The target is inositol monophosphatase: MDRAISHDPLVLLARRAAAAGAEVLARRDESKFNTNEKSAAGDWVTDFDRAAEEAIRATIVTTRPNDELTGEEYPSDRPANPSGLRWSIDPLDGTTNFVRNIAYYCSSVAACEKTEDGIERWVAAAIVAPALHVEYFAGRGLGAWKQDLHTGKITQLHGPADTEARILATGFGYDPERREFQASVLQEVIGDYVNVRRLGSAALDLCLVAEGALDAYAEFGTREYDWAAGALIAEEAGTLVGRPVGYPGWQYAGLVDSSKLPMPE

The starting binder is a nanobody: EVQLVESGGGVVQPGRSLRLSCAASGFFFFIFPMHWVRQAPGKGLEWIGNIDAVGDTNYNPSLKSLVTISRDDSTNTLYLQMNSLRAEDTAIYYCARFVDGRNARGYWGKGTLVTVSS

Predicted complex (target, then binder):
């Protein structure tokens, strides 16, 4: 592992925060969830989302009380004396997979700062997938890295090799009109690829592009907290990355012809 | 509905120990960090400490040697053990589940009064 990244305070904090969220998610499989007992409301996934986000937020604030926090489950909260750094938090990416006990879900954390031009610059990212026993992390100018949490082995990521046998990952929204648009675009671009994956986590798809297991990722209509960490990780792995300018828009990484990604009419 | 109910308060002599409880309901207690906070008469809120979902604790440095926080996930109960109580420990003691980690926003119990008096 590059020594510079191993000492970067923002990357270290991102990694601790993502791990704190993932530790909550890892408790999914404890016997306490046996549904032989009557449960309140049946909205148990919401409790996991909230607890993971609370754990992530507590971890960040303990070290950096003046950073701004934004996330999926709770409103944005600006401190009274803001530092200029903002965290984008997705406590659980891959919610359907989590509900169905499909191992492809994660906690995702990224930090950004504003440049003099008012453009947000992403500086640290971490993603922890507890059921896959893997961590991905990156720092701006520090590369992208993967840790096998079983062995502790850390490897640097370098994106996909240039190949003609390319695999595209994508996702679909819950709104029927959005999904119909997404399907129509897939029909137009699928001929450029030998196969497609719909794995269920935007954050992890971006990480798989970063490690070269996927050649391309493109998805319409994701939220910032879905792509913020994965986009920096893929970018620091040396892949082409596109971030949406507004919402909804296209997020993509890897071997993608972005001229084939239209906006809906 | 999230509910937190503290108990175990009362009048106690200086030098004694006291254990407070907080009964939690309406959420999956075992996955949430939990906090203790107190408010002495005429004073602001003072954070005592927390315990996370895996049992790791953090304490206010000024109180670290005097208190212990624990949890029993099988009974959905949070505990605060206080030792060598002093008159300045007289306060209303609250348990809480914070929603953003930096401030006291969240779900709070009604509190339990501890009076340390000879």
């Amino acid at each position: 592992m590059d020594r510079a990244i191993s000492h970067d305070p923002l990357v270290l904090l991102a990694r601790r925060a993502a791990a704190a969220g993932a530790e909550v998610l890892a408790r999914r499989d404890e016997s306490k969830f046996n549904t032989n007992e009557k449960s309140a409301a049946g909205d148990w996934v919401t409790d996991f989302d909230r607890a993971a986000e609370e754990a992530i937020r507590a971890t960040i604030v303990t070290t950096r009380p003046n950073d701004e926090l934004t996330g999926e489950e709770y409103p944005s909260d600006r401190p009274a004396n803001p530092s200029g750094l903002r965290w984008s938090i997705d406590p659980l990416d891959g919610t359907t997979n989590f509900v169905r006990n499909i191992a492809y879900y994660c906690s995702s954390v990224a930090a950004c700062e504003k440049t003099e031009d008012g453009i947000e610059r992403w500086v640290a990212a971490a993603i922890v997938a507890p059921a896959l026993h893997v961590e991905y992390f990156a720092g701006r100018g520090l590369g992208a890295w993967k840790q096998d949490l079983h062995t502790g082995k850390i490897t640097q990521l370098h994106g996909p090799a240039d190949t003609e046998a390319r695999i595209l990952a994508t996702g679909f929204g819950y709104d029927p009109e959005r999904r119909e648009f997404q399907a129509s675009v897939l029909q137009e671009v699928i001929g450029d690829y030998v196969n497609v994956r719909r794995l269920g986590s935007a954050a992890l798809d971006l990480c798989l592009v970063a490690e070269g297991a996927l050649d391309a990722y493109a998805e319409f209509g994701t939220r910032e907290y879905d792509w913020a960490a994965g986009a920096l990780i893929a970018e620091e792995a040396g892949t082409l990355v596109g971030r949406p300018v507004g919402y909804p828009g296209w997020q993509y990484a890897g071997l993608v012809d972005s001229s084939k990604l239209p906006m809906p009419e | 509905e999230v509910q937190l109910v503290e108990s175990g308060g009362g009048v106690v002599q200086p030098g004694r120990s006291l254990r407070l409880s907080c009964a939690a309901s309406g959420f999956f207690f075992f996955i949430f960090p939990m906090h203790w906070v107190r408010q002495a008469p005429g004073k602001g809120l003072e954070w005592i400490g927390n315990i996370d979902a895996v049992g790791d604790t953090n304490y206010n440095p000024s109180l670290k040697s005097l208190v212990t926080i624990s949890r029993d996930d099988s009974t959905n109960t949070l505990y605060l053990q206080m030792n060598s109580l002093r008159a300045e420990d007289t306060a209303i003691y609250y348990c809480a589940r914070f929603v953003d980690g930096r401030n006291a926003r969240g779900y709070w119990g009604k509190g339990t009064l501890v009076t340390v008096s000879s």

The site centres on a target helix running through Asp47, Ala51, Glu54 and Val61, with Arg27 and Phe33 on one side and loop residues such as Pro65, Tyr74 and Asp77 on the other. The nanobody meets it mainly through its CDR1 and CDR3 loops. Numbering is sequential along each chain, not by an antibody scheme. All structures and binding outcomes here are computed rather than measured. Each variant is built on and compared with the best design so far, called the reference.

We begin with Arg97Asn + Gly101Asp in CDR3. Arg97 forms a salt bridge with target Glu54, while Gly101 grazes target Ala58 and Val61. This variant is thought to leave the binder far less able to bind. No reliable pose emerges, but removing a positive charge and adding a negative one plausibly suits this acidic region poorly.

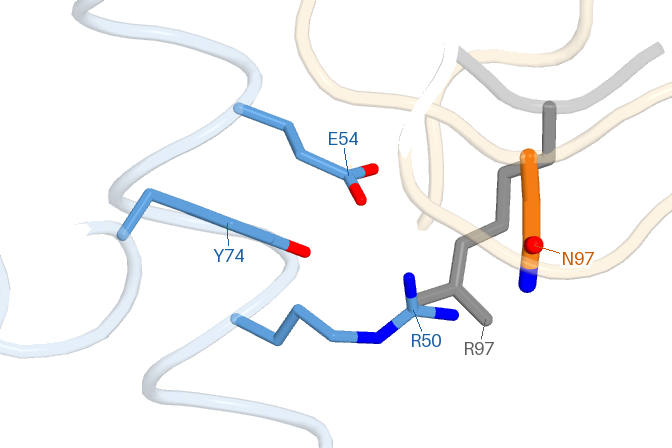
Arg97Asn, with the old side chain gray, the new one orange, and target Arg50, Glu54 and Tyr74 blue. Throughout, dashed lines are the polar contacts of just the one model drawn; some don't hold up in repeat predictions, and the text doesn't count them.

Ile31Arg changes a CDR1 residue that rests against target Asp47, Phe48 and Ala51. Introducing it sharply lowers predicted affinity. The binder's placement becomes uncertain; a long, charged side chain probably fits badly on this partly nonpolar patch.

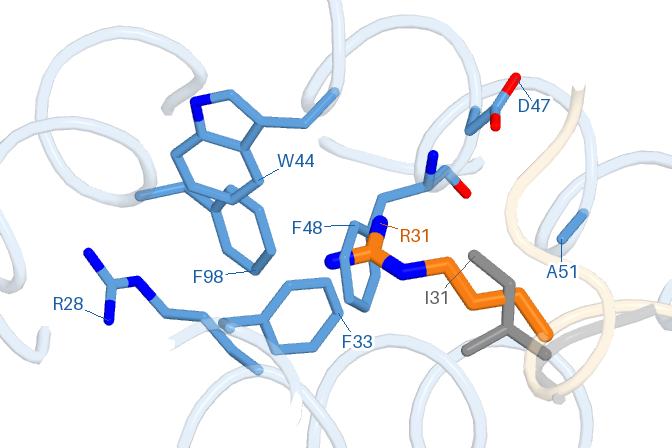
Ile31Arg laid onto the reference pose, near target Trp44, Asp47, Phe48 and Ala51.

In Phe27Leu + Arg102His, Phe27 only brushes target Asp47. Arg102 lies against target Val61, hydrogen-bonds to the backbone of Pro65 and Asp67, and pairs with Asp77. So edited, the binder is expected to bind much less strongly. There is no dependable pose, though histidine, shorter and mostly neutral, seems unlikely to replace arginine's contacts.

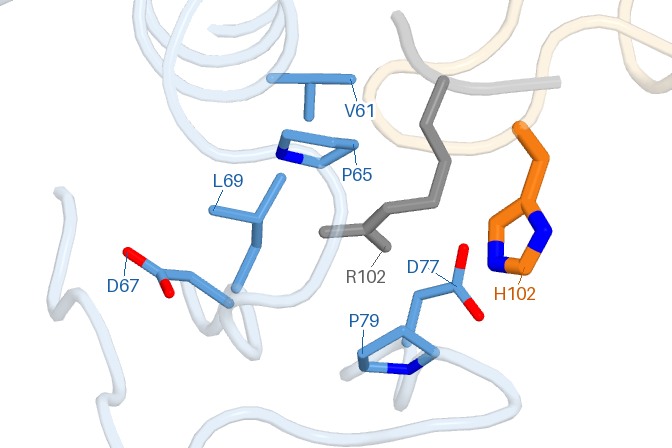
Arg102His laid onto the reference pose, near target Val61, Pro65, Asp67 and Asp77.

Ile31Phe + Phe32Ser + Val99Trp alters both loops. Beside Ile31, Phe32 covers target Asp47, Arg50, Ala51 and Glu54, while Val99 meets target Tyr74. Swapping these in leaves a far weaker binder in the prediction, with no settled placement. Losing the ring at 32 or crowding either other position could be responsible.

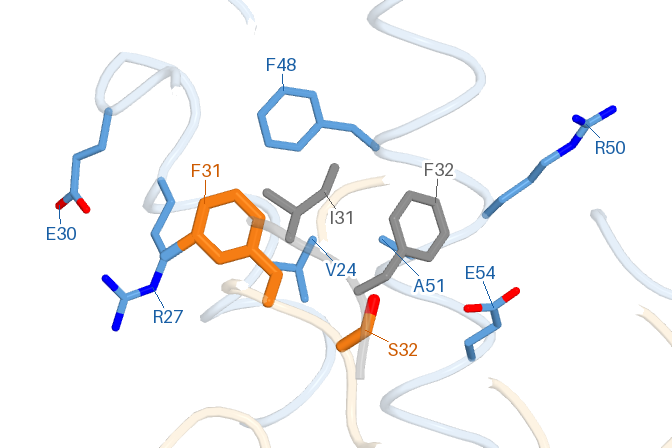
Ile31Phe and Phe32Ser with target Phe48, Arg50, Ala51 and Glu54.

Phe32Tyr adds a hydroxyl to that same ring on the target's central helix. The variant is predicted to be better able to bind, and becomes the reference. Tyr32 keeps the packing and hydrogen-bonds to both the side chain and backbone of target Asp47, which likely explains the gain. Nearby, binder Phe28 loses its backbone hydrogen bond to Asp47 but reaches target Ser39, and binder Pro33 settles against target Glu54 and Ala55.

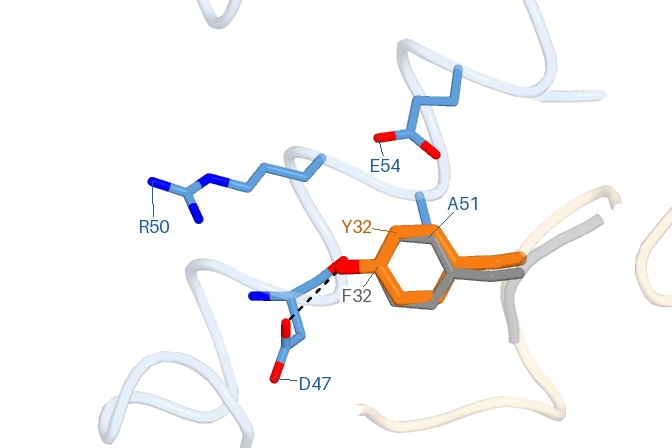
Phe32Tyr with target Asp47, Arg50, Ala51 and Glu54.

Tyr32Phe + Arg105Ser takes that hydroxyl off and replaces a CDR3 arginine with no lasting target contact. Introducing the pair lowers computed affinity. Phe32 still packs, but its hydrogen bonds to target Asp47 are gone, and Ser105 finds no partner. This supports a role for the hydroxyl, although position 105 may contribute.

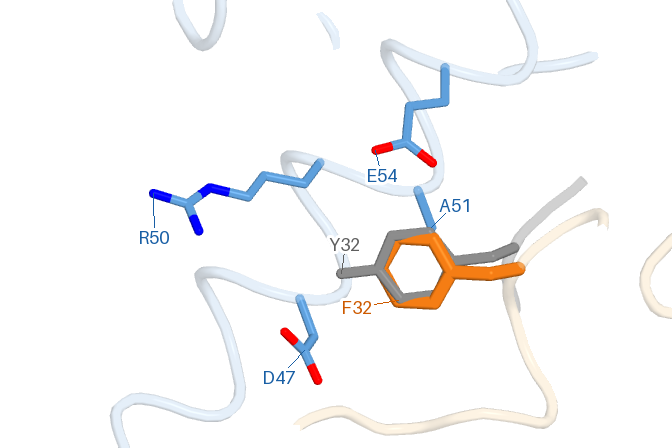
Tyr32Phe with target Asp47, Arg50, Ala51 and Glu54.

In Gly26Phe + Asp100Trp + Arg105Asp, Gly26 skims target Ala40, Asp100 sits near the like-charged target Asp77, and Arg105 remains unengaged. With these substitutions, the binder is expected to bind less strongly. Trp100 rests on target Ala58 and Val61, Phe26 merely brushes target Glu37 and Lys38, and Asp105 holds no contact. Binder Asp56 also comes near target Glu23, a possible repulsion, but the contacts do not clearly explain the loss.

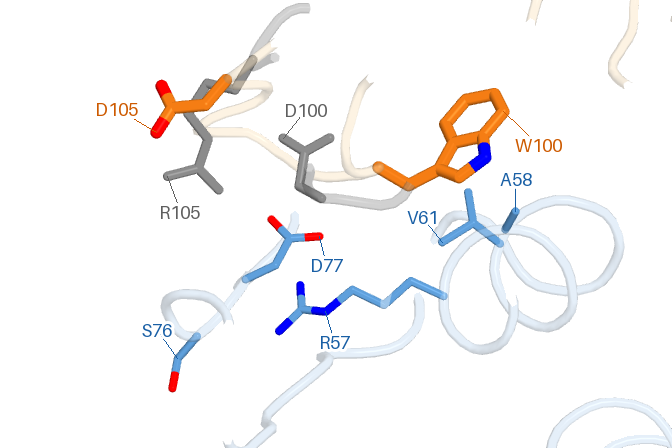
Asp100Trp and Arg105Asp with target Arg57, Ala58, Val61 and Asp77.

Phe28Leu replaces a CDR1 ring touching target Phe33, Lys38, Ser39, Trp44, Asp47 and Phe48. The swap is predicted to leave a weaker binder. Leu28 keeps most of these neighbours and regains the backbone hydrogen bond to Asp47, but loses Lys38 and Ser39. Its shorter reach may be the cost.

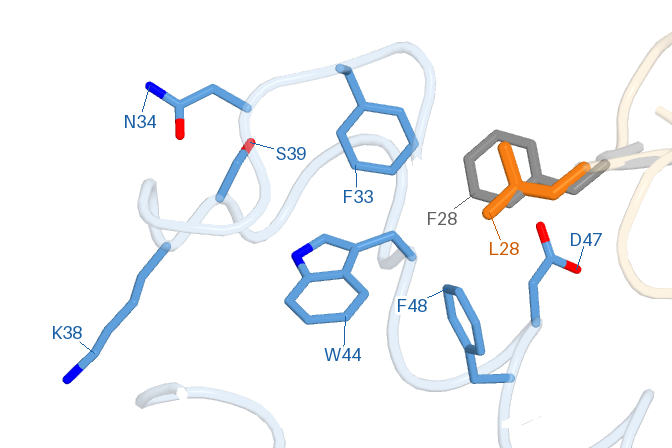
Phe28Leu with target Phe33, Lys38, Ser39, Trp44, Asp47 and Phe48.

Val54Asn + Asp100Lys + Asn103Arg changes a CDR2 valine lying against target Glu23 and two CDR3 residues near target Asp77. This variant is thought to be far less able to bind. Positive charges near Asp77 look sensible on paper, and without a trustworthy pose the cause stays open.

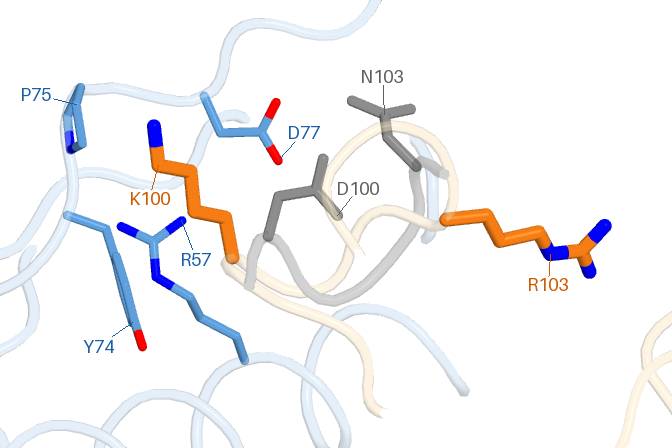
Asp100Lys and Asn103Arg with target Arg57, Tyr74, Pro75 and Asp77.

Tyr32Asn + Gly101Tyr replaces the ring bonded to target Asp47 and a glycine just within reach of target Arg57, Ala58 and Val61. Introducing them greatly lowers modelled affinity, and the pose is uncertain. Asparagine can hydrogen-bond but probably cannot cover the helix as a ring does; bulk at 101 may also interfere.

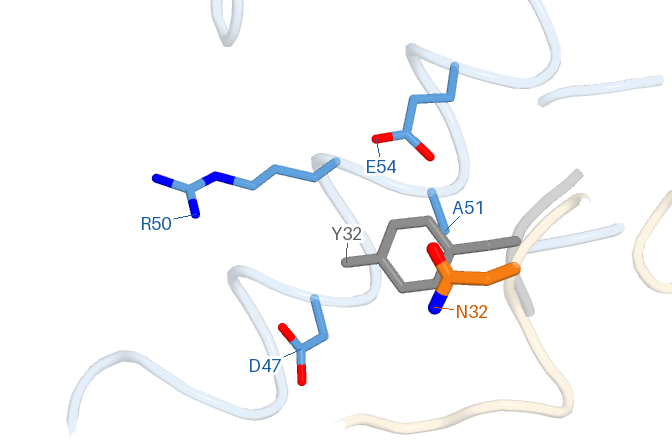
Tyr32Asn with target Asp47, Arg50, Ala51 and Glu54.

In Phe27Tyr + Val54Trp + Arg97Lys, Phe27 grazes target Lys38, Val54 contacts target Glu23, and Arg97 both packs and pairs with target Glu54. So edited, the binder is predicted to bind far less strongly. No pose is reliable. Lysine keeps the charge, so arginine's shape may matter, but tryptophan's bulk is an equally plausible cause.

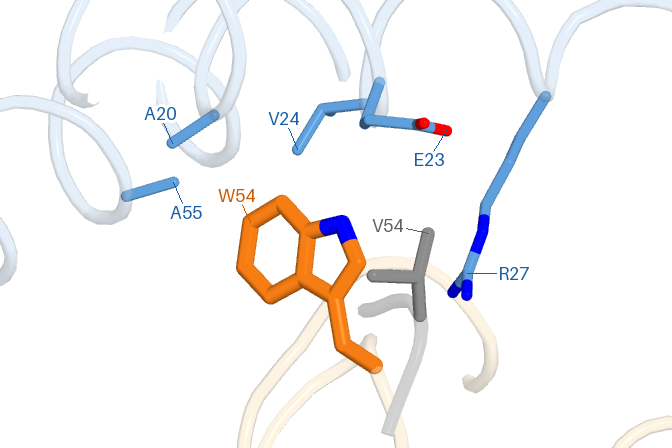
Val54Trp with target Glu23, Val24 and Arg27.

Pro33Ile + Gly101Arg changes the proline against target Glu54 and Ala55 and the glycine skirting target Val61. Swapping these in yields a much stronger predicted binder, which becomes the reference. Ile33 keeps proline's partners, and Arg101 now lies against Val61. Binder Arg102 adds packing with target Pro65, while binder Arg105 forms a salt bridge with target Asp77, despite nearing target Arg57. Closer seating of CDR3 may explain the gain, though neither substitution is tested alone.

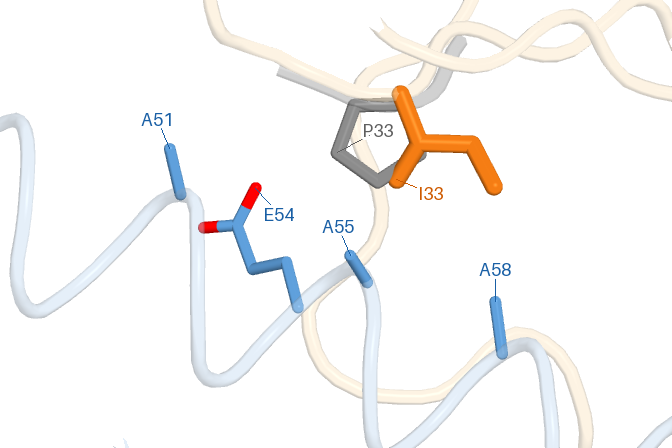
Pro33Ile with target Ala51, Glu54, Ala55 and Ala58.

Next comes Phe27Tyr + Phe28Trp + Arg102Thr. In this reference, Phe27 skims target Glu37 and Asp47, Phe28 meets target Trp44 and Asp47, and Arg102 contacts target Val61, Pro65, Asp67 and Leu69. The variant is expected to be less able to bind. Tyr27 stays peripheral and Trp28 adds target Phe48, but Thr102 holds no contact. Losing arginine's packing and hydrogen bonds is the likeliest cause.

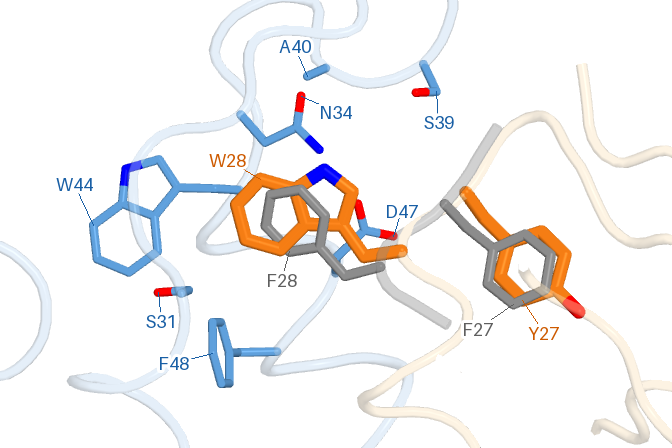
Phe28Trp and Phe27Tyr with target Trp44, Asp47 and Phe48.

In Phe28Lys + Ala53Ser + Ala104Gly, Phe28 rests on target Trp44 and Asp47, Ala53 hydrogen-bonds through its backbone to target Arg27, and Ala104 has no regular partner. Introducing all three raises predicted affinity, making this the reference. Lys28 keeps the packing, presumably through its long hydrocarbon stem, Ser53 keeps the bond, and Gly104 stays unengaged. Binder Val99 gains target Arg57, but the contacts do not show which substitution helps.

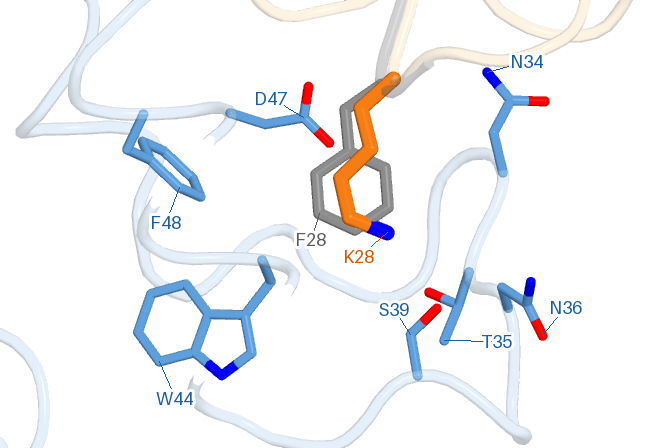
Phe28Lys with target Ser39, Trp44, Asp47 and Phe48.

Ser53Gln + Arg101Ser replaces the serine bonded to target Arg27 and the arginine against target Val61. With this pair, the binder is expected to bind much less strongly. Gln53 retains the backbone bond and adds packing with target Val24 and Arg27, whereas Ser101 hardly reaches Val61. That suggests Arg101 matters, although a penalty from glutamine cannot be excluded.

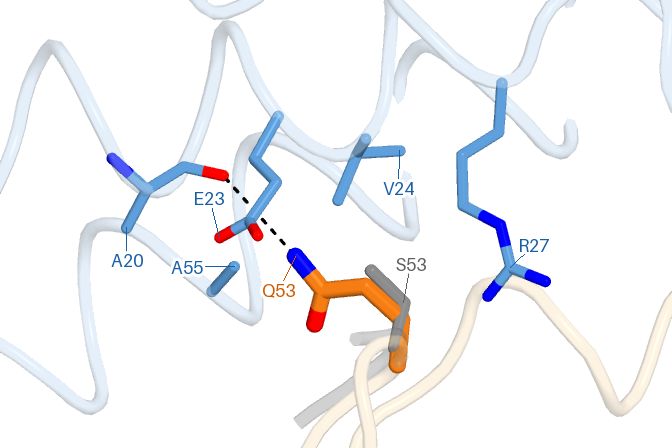
Ser53Gln with target Glu23, Val24 and Arg27.

The best design overall carries Phe28Lys + Phe32Tyr + Pro33Ile + Ala53Ser + Gly101Arg + Ala104Gly and is predicted to bind far better than the start, with a confidently modelled interface.

Its sequence is: EVQLVESGGGVVQPGRSLRLSCAASGFKFFIYIMHWVRQAPGKGLEWIGNIDSVGDTNYNPSLKSLVTISRDDSTNTLYLQMNSLRAEDTAIYYCARFVDRRNGRGYWGKGTLVTVSS

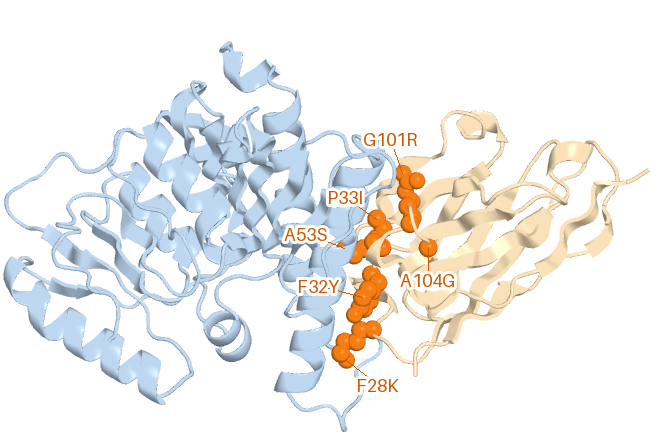
The whole final complex, with the target pale blue, the binder pale orange, and side chains that differ from the start as orange spheres.

For this target, the predictions favor a CDR1 that covers the central helix: nonpolar Ile31 against target Phe48 and Ala51, and Tyr32 supplying both a ring and a hydroxyl for target Asp47. They favor Ile33 and Arg101 as a pair. In CDR3 they also favor arginine at 97, facing target Glu54, and at 102, reaching the target backbone at Pro65 and Asp67, with Arg105 available to target Asp77, although this evidence comes from combined substitutions. Binder Phe30, Ser53 and Asp73 hold target Arg27, and position 28 need not be aromatic, since lysine serves in the best design.

The predictions argue against arginine at 31 and leucine at 28, and less directly against small polar residues at 32 or shorter side chains replacing the CDR3 arginines. Added bulk is no shortcut here: every variant introducing tryptophan is predicted to bind worse, even where it gains contacts.